Mutations in a nanobody directed at an HMA domain

A tryptophan marks the site on the target, an HMA domain-containing protein from Cytophagales. It lies in a β-strand that also carries acidic side chains, next to a helix and a loop. All structures and binding outcomes described here are computational predictions, and none has been measured experimentally.

Target sequence: MDKQIKFKTNVKCGACVAGITPAMDNLKAKHWEVDLTSPDRILTVQGEIKPEEIKAALDRSGYKGESI

Starting nanobody: QVQLQESGGGLVQAGGSLRLSCAASGHLADVYAFGWFRQAPGKEREFVGAIIWSDGSTSYADSVKDRFTISRDNAKNTVYLEMNNLKPEDTAVYYCAASARITNRLRDERRYNYWGQGTQVTVSS

The predicted pose of the binder on its target:
């Protein structure tokens, strides 16, 4: 079963794709998504990715994230 | 909080063309993408294509690639599915759906939060 890591983020809207998508794709995760119906804009990452790598990718995109 | 209404379905001869419309209303600021799905009698619902709202980029199922085109009209908050060279196997109920998830898995219907009621397309031979 693949591991899931969740972050609270400050991603605001669907038009934020250009900033976050390249960074998330570079992680080579099995799956990733940001739930815009969640007030906390929960990012879920599946695969063997360390939380610090996810945090760094968010930072490079100009977003903030906090591991849950 | 997002409402979707499909229109434009009907009966068409094989080889013909049809354009479906999906009018969206409600809280559209959180919508990342729109998708078209279809379900033929006795079959599971299948992905047809998707459009990312912010930049208009599209993707399609292999079975409809080069025959179907998805487009948008930002002013009317409307997504279109233009279907050309229709075949009897394209007969189905066509659904418009909207995703409030930023994701690389838009082919998966489980990523879509809002759905229209569907419009019937029938292609006669």
């Amino acid at each position: 079963m693949d591991k899931q890591i969740k972050f609270k983020t400050n991603v605001k809207c669907g038009a934020c794709v250009a900033g976050i998508t390249p960074a998330m794709d570079n992680l080579k995760a099995k799956h990733w998504e940001v739930d815009l119906t969640s007030p906390d804009r929960i990012l879920t990452v599946q695969g063997e990715i360390k939380p610090e790598e996810i945090k760094a990718a968010l930072d490079r995109s100009g977003y903030k994230g906090e591991s849950i | 909080q997002v409402q979707l209404q499909e229109s434009g379905g009907g009966l068409v001869q094989a080889g013909g063309s049809l354009r479906l419309s999906c009018a969206a209303s409600g809280h559209l600021a959180d919508v990342y993408a729109f998708g078209w799905f279809r379900q033929a009698p006795g079959k599971e619902r299948e992905f047809v294509g998707a459009i990312i709202w912010s930049d208009g980029s599209t993707s399609y199922a292999d079975s409809v690639k080069d025959r179907f085109t998805i487009s948008r009209d930002n002013a009317k908050n409307t997504v279109y599915l233009e279907m050309n060279n229709l075949k009897p196997e394209d007969t189905a109920v066509y659904y418009c759906a909207a995703s409030a998830r930023i994701t690389n898995r838009l082919r998966d219907e489980r990523r879509y939060n809002y759905w229209g009621q569907g419009t019937q397309v029938t292609v006669s031979s």

Numbering is sequential along each chain, with no antibody scheme, and residues belong to the nanobody unless assigned to the target. In the starting model, CDR3 runs along the strand. A100 and I102 form backbone hydrogen bonds with target L36 and V34, respectively, while R101 and R111 form salt bridges with target E33. CDR1 and CDR2 also contact the target. Each mutant is made from the running best, initially this design, and compared with it.

(1) I102Y is predicted to destabilize the complex greatly. The isoleucine, in CDR3, sits among target V17, W32, V34 and L36, a hydrophobic patch where helix and strand meet. Tyrosine is larger and has a polar tip, so it may fit poorly there. The mutant has no reliable binding pose from which to read new contacts.

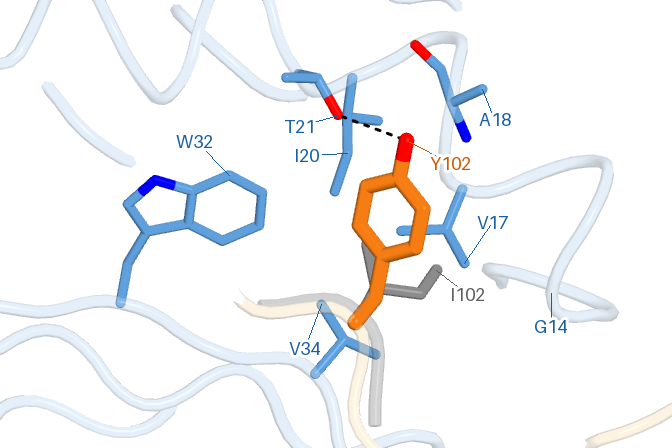
I102Y, with the old side chain in gray, the new one in orange and target residues, including V17, W32 and V34, in blue. Dashes in these pictures mark polar contacts in a single prediction; the text goes by what most predictions agree on, which may be fewer bonds.

(2) D30E, I102M and N104Y together cause a large predicted destabilization. In the running best, D30 of CDR1 pairs with target R41, I102 occupies the hydrophobic patch and N104 rests against target W32. The mutant cannot be placed with confidence, and the loss cannot be assigned to any one mutation.

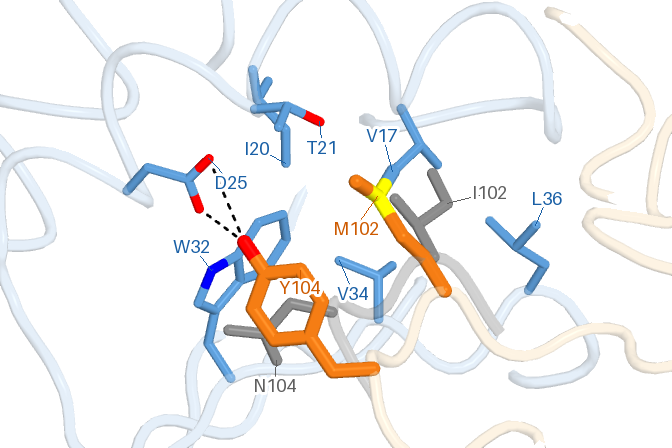
I102M and N104Y near target V17, W32, V34 and L36.

(3) Combining I102M with R111H is predicted to destabilize the complex severely. A flexible side chain replaces the branched one in the patch, and a short, mostly neutral histidine is unlikely to keep the salt bridge to target E33. Either could matter, but the modelled pose is too uncertain to tell.

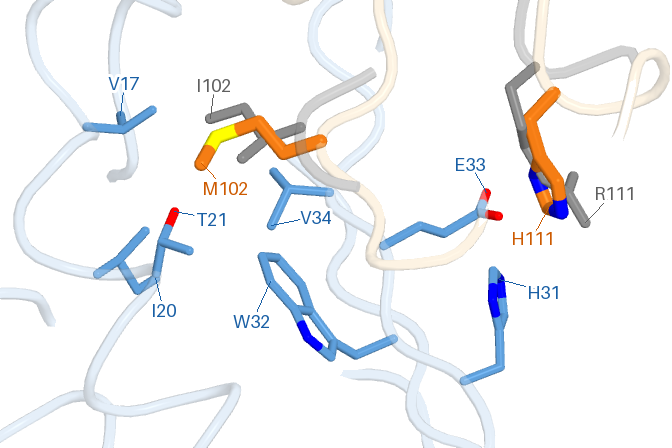
I102M and R111H with target V17, H31, W32 and E33.

(4) D30E, R101Y and R105S are jointly predicted to stabilize the complex. Y101 lies against target E33 and D35, where arginine formed salt bridges, and S105 replaces packing against target H31 with a hydrogen bond. E30 loses the salt bridge to target R41 and only grazes target L36 and T37, while Y32 loses its packing on target V17. N104, however, now contacts target H31 and hydrogen-bonds to the backbone of target W32. Closer pairing with the strand may outweigh the lost charge pairs. This mutant becomes the running best.

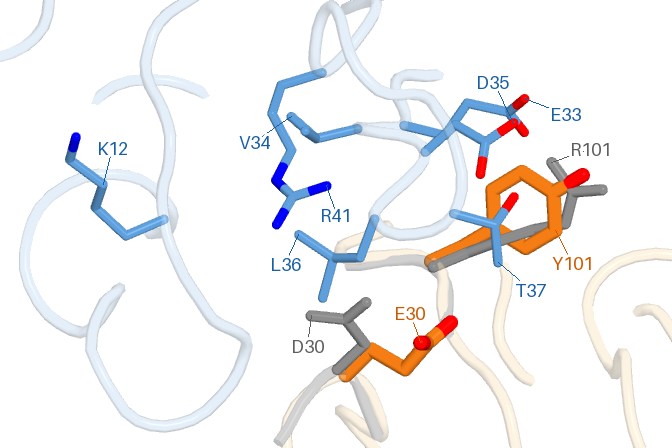
R101Y and D30E beside target E33, D35, L36 and R41.

(5) For Y32N with I102Y, the prediction is a much less stable complex. Y32, in CDR1, has only marginal contact with target G14, T21 and L36, whereas I102 is well packed. No dependable pose emerges. Since I102Y alone behaves similarly in mutant 1, it could account for the result.

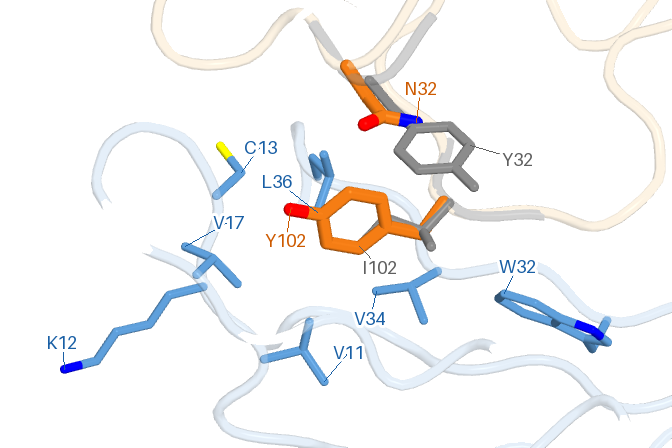
I102Y and Y32N with target C13, V17, W32 and L36.

(6) Y101R with R111F is predicted to destabilize the complex. The restored arginine forms a salt bridge with target E33 but lacks the tyrosine's contact with target D35. F111 still lies against target H31 but cannot pair with target E33, and Y32 regains its packing on target V17. The lost contacts with the acidic residues plausibly outweigh the gains.

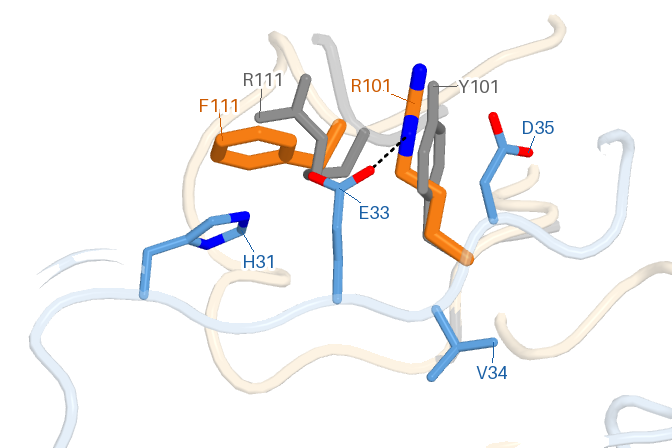
Y101R and R111F near target H31, E33 and D35.

(7) S105G leaves the predicted stability essentially unchanged. Glycine gives up the hydrogen bond to target H31, while Y32 settles against target V17. The bond therefore seems dispensable or easily offset. The running best keeps S105.

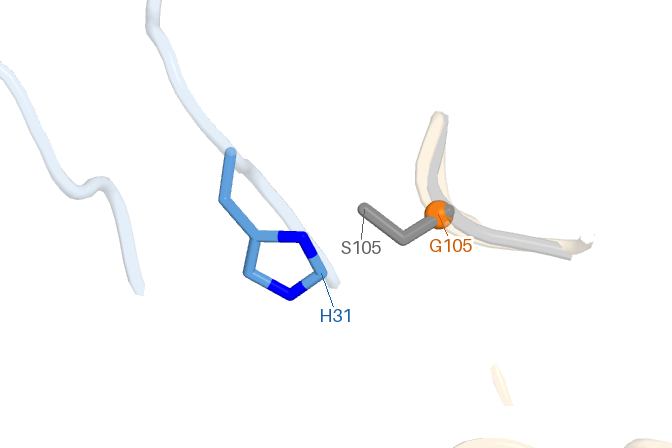
S105G next to target H31.

(8) I102R, T103S and R111G are predicted to destabilize the complex sharply, leaving no credible pose. Arginine would bring a charge into the hydrophobic patch, and glycine removes the side chain that reaches target H31 and E33. T103, which hydrogen-bonds to the backbone of target W32 and contacts target E33, loses a methyl group. Their separate effects are unresolved.

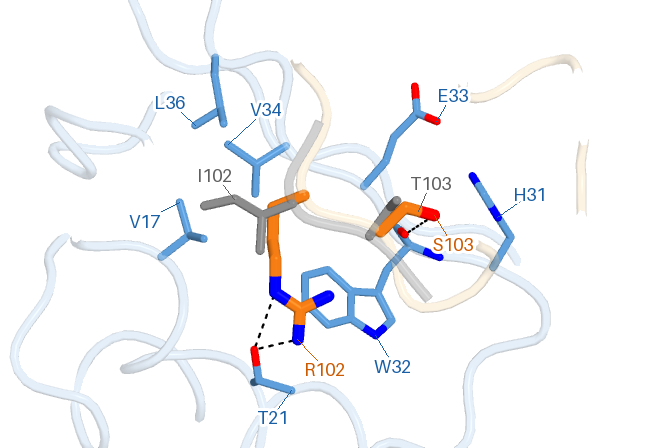
I102R and T103S among target V17, W32, E33 and L36.

(9) With Y32Q and S105P, predicted stability falls steeply, and the pose becomes uncertain. Y32 makes little contact in the running best, and mutant 7 suggests that the bond from S105 to target H31 is expendable. Proline may instead distort the backbone beside N104, although Y32Q could also contribute.

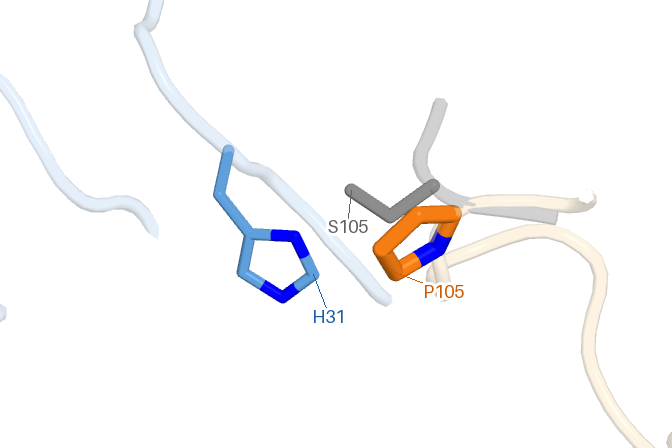
S105P near target H31, with the mutant laid onto the earlier design's pose.

(10) A100F with Y101V is expected to destabilize the complex greatly. Phenylalanine adds a rigid ring where the backbone bonds to target L36, and valine is probably too short to span target E33 and D35 as tyrosine does. Without a trustworthy pose, both explanations remain tentative.

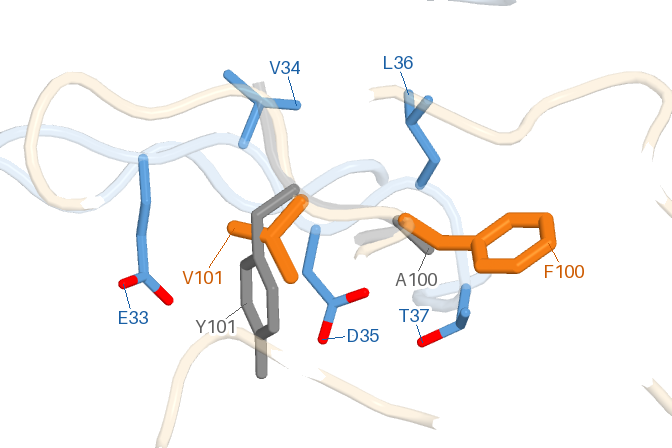
A100F and Y101V along target E33, D35, L36 and T37.

(11) Y32P, I102V and N104H produce a large predicted destabilization, with no well-defined pose. Valine would fill less of the hydrophobic patch, histidine may disturb the hydrogen bonding between N104 and target W32, and proline may reshape CDR1.

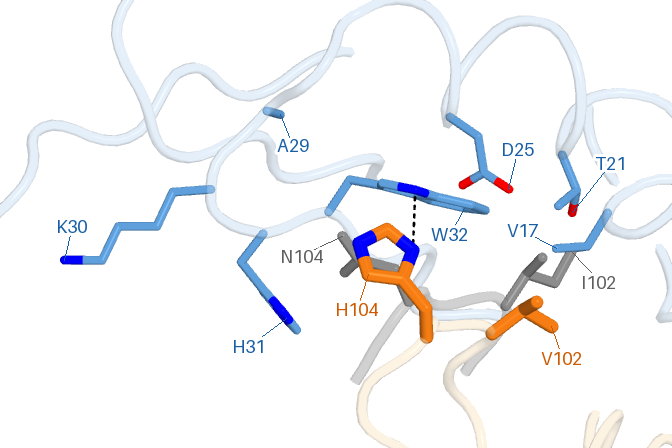
I102V and N104H near target V17, A29, H31 and W32.

(12) N113Y alone is predicted to destabilize the complex strongly. Near the end of CDR3, tyrosine packs against target T37, which asparagine only brushes. Meanwhile I102 trades its contact with target V17 for target G14, and Y32 meets target V17. The shift at I102 may be costly, but the contacts do not clearly explain so large a loss.

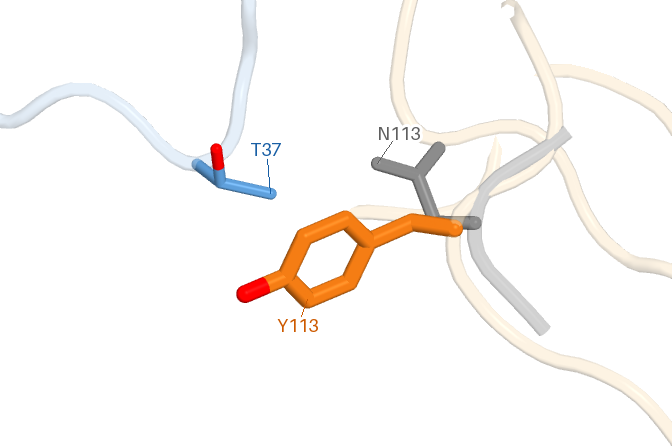
N113Y beside target T37.

(13) The pair A100M and R111Q is predicted to stabilize the complex. M100 retains the backbone bond to target L36 and adds packing against target T37. Q111 hydrogen-bonds to target E33 in place of the salt bridge and no longer leans on target H31. Elsewhere, E30 forms a salt bridge with target R41, and N104 gains a hydrogen bond to the backbone of target A29. Flexible methionine may suit the loop surface, though neither mutation is tested alone. Both pass into the running best.

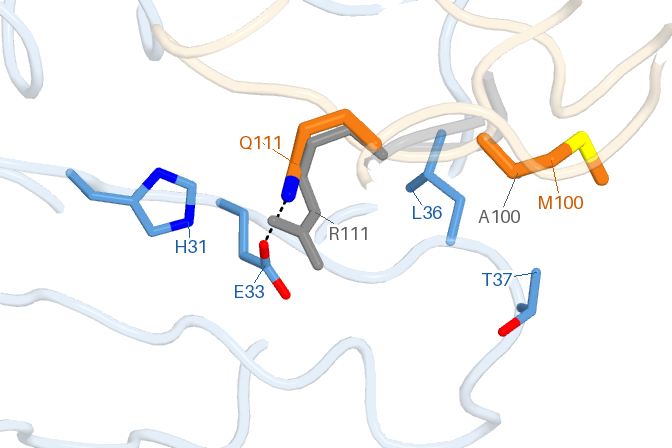
A100M and R111Q with target H31, E33, L36 and T37.

(14) E30S, Y32S and Y101D are predicted to destabilize the complex severely, and no pose can be trusted. The serines replace side chains that pair with target R41 and rest on target V17, respectively. Aspartate would face target E33 and D35, where repulsion between like charges is probable.

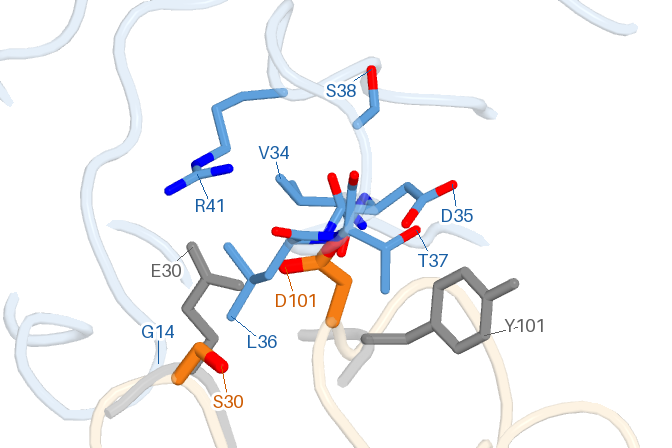
E30S and Y101D near target D35, L36 and R41, superposed on the earlier design's pose.

(15) Introducing A29L, N104I and N113E greatly lowers the computed stability and leaves the pose unresolved. The nanobody's A29 and N113 lie at the fringe of the interface, whereas N104 hydrogen-bonds to the target backbone at A29 and W32. An isoleucine side chain cannot make such bonds, which is a plausible cause, though mutant 12 shows that fringe positions can also matter.

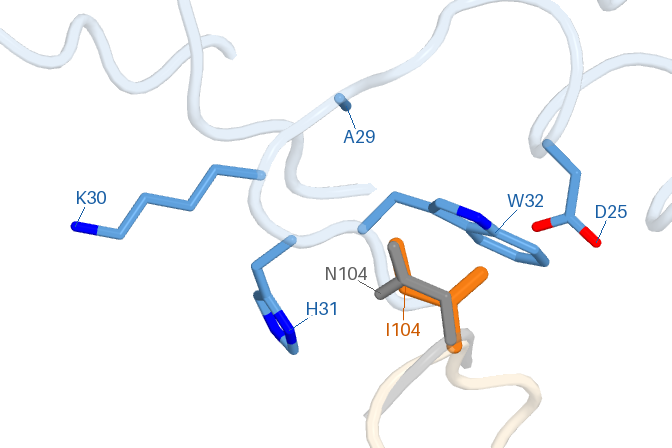
N104I near target A29, H31 and W32, superposed on the earlier design's pose.

(16) Y32N by itself is predicted to stabilize the complex. Tyrosine packs against target V17, whereas asparagine only skims target V17 and L36. I102 gains contact with target C16 and loses its packing on target V34, and S54 of CDR2 loses its packing on target A15. The smaller residue may let I102 sit better against the helix. The outcome also supports I102Y as the cause of the loss in mutant 5. Y32N joins the running best.

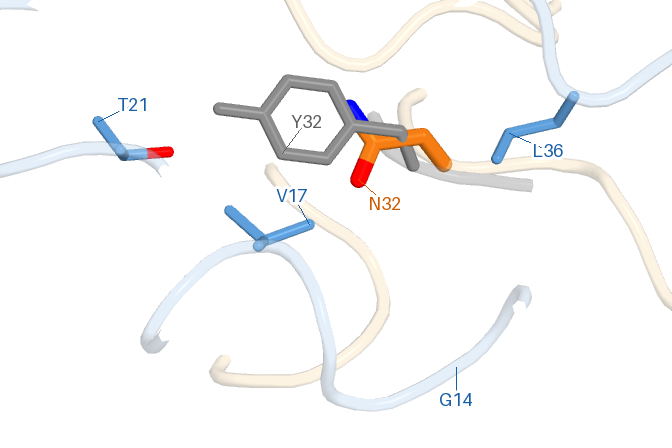
Y32N with target G14, V17, T21 and L36.

(17) N104Y brings a large predicted destabilization, with no reliable pose. Asparagine fits against target H31 and W32 while hydrogen-bonding to the target backbone. A bulky ring probably cannot reproduce the geometry of this small amide, consistent with the losses in the mutants that carry histidine or isoleucine here.

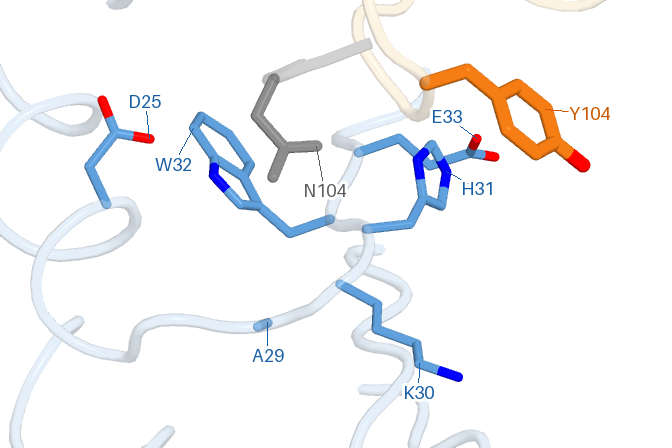
N104Y beside target A29, H31 and W32, laid onto the earlier design's pose.

(18) Y101N and Q111K are predicted to destabilize the complex greatly. Both original residues contact target E33, and Y101 also covers target D35. Asparagine offers less packing surface, and any attraction of lysine to the acidic strand apparently fails to compensate. The new contacts cannot be modelled confidently.

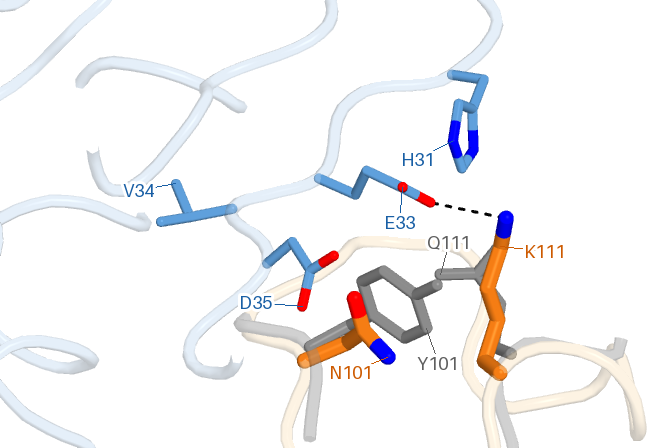
Y101N and Q111K near target H31, E33 and D35.

(19) Together, N32T, S54D and Y101I are predicted to destabilize the complex. T32 packs against target V17 and I102 gains target I20, while D54 makes only glancing contact with target A15, V17 and A18. I101 keeps target E33 but loses target D35. The same loss occurs in mutant 6, which suggests that the aromatic ring's reach is useful.

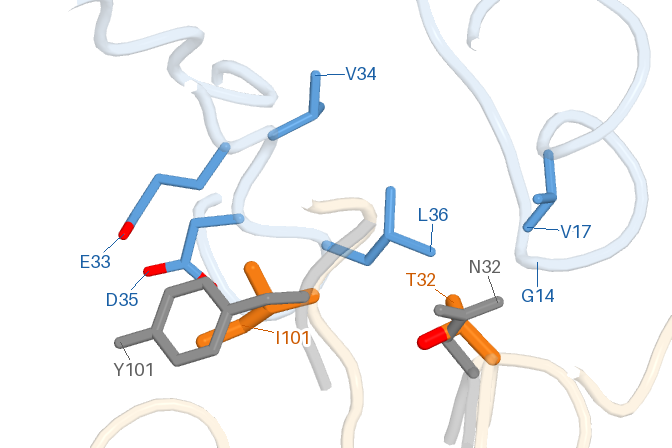
Y101I and N32T with target V17, E33, D35 and L36.

The overall best is mutant 16, which carries D30E, Y32N, A100M, R101Y, R105S and R111Q. Its interface is modelled with confidence, and its complex is predicted to be far more stable than the starting one.

Final nanobody: QVQLQESGGGLVQAGGSLRLSCAASGHLAEVNAFGWFRQAPGKEREFVGAIIWSDGSTSYADSVKDRFTISRDNAKNTVYLEMNNLKPEDTAVYYCAASMYITNSLRDERQYNYWGQGTQVTVSS

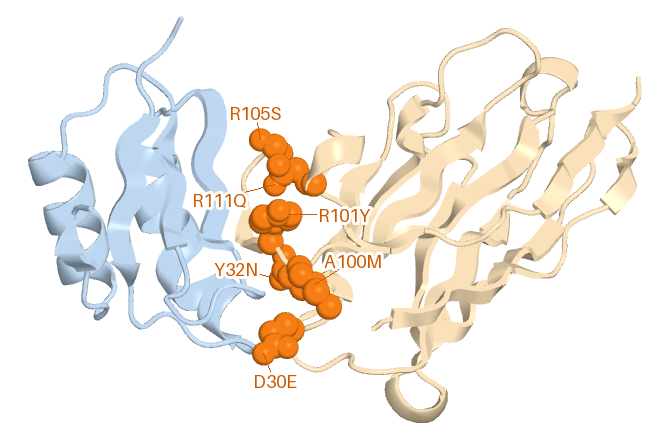
The whole final complex, with the target in pale blue, the nanobody in pale orange and side chains that differ from the start as orange spheres.

The predictions favor a CDR3 that pairs with the target backbone at W32, V34 and L36. Within it, they favor isoleucine at 102, against the hydrophobic patch of target C16, V17, W32 and L36, and the small amide of asparagine at 104. Target E33 and D35 do not appear to need positive partners, since an aromatic ring at 101 and a neutral hydrogen-bonding residue at 111 serve well. Methionine at 100 reaches target T37, and an acidic residue at 30 pairs with target R41, although the evidence for these last four positions comes from combined mutations. Asparagine is preferred to tyrosine at nanobody position 32, and 105 accepts serine or glycine. The predictions argue most directly against tyrosine at 102, 104 or 113. Less directly, they disfavor the other replacements tried at 102 and 104, short or acidic side chains at 101, phenylalanine at 100 and proline at 105.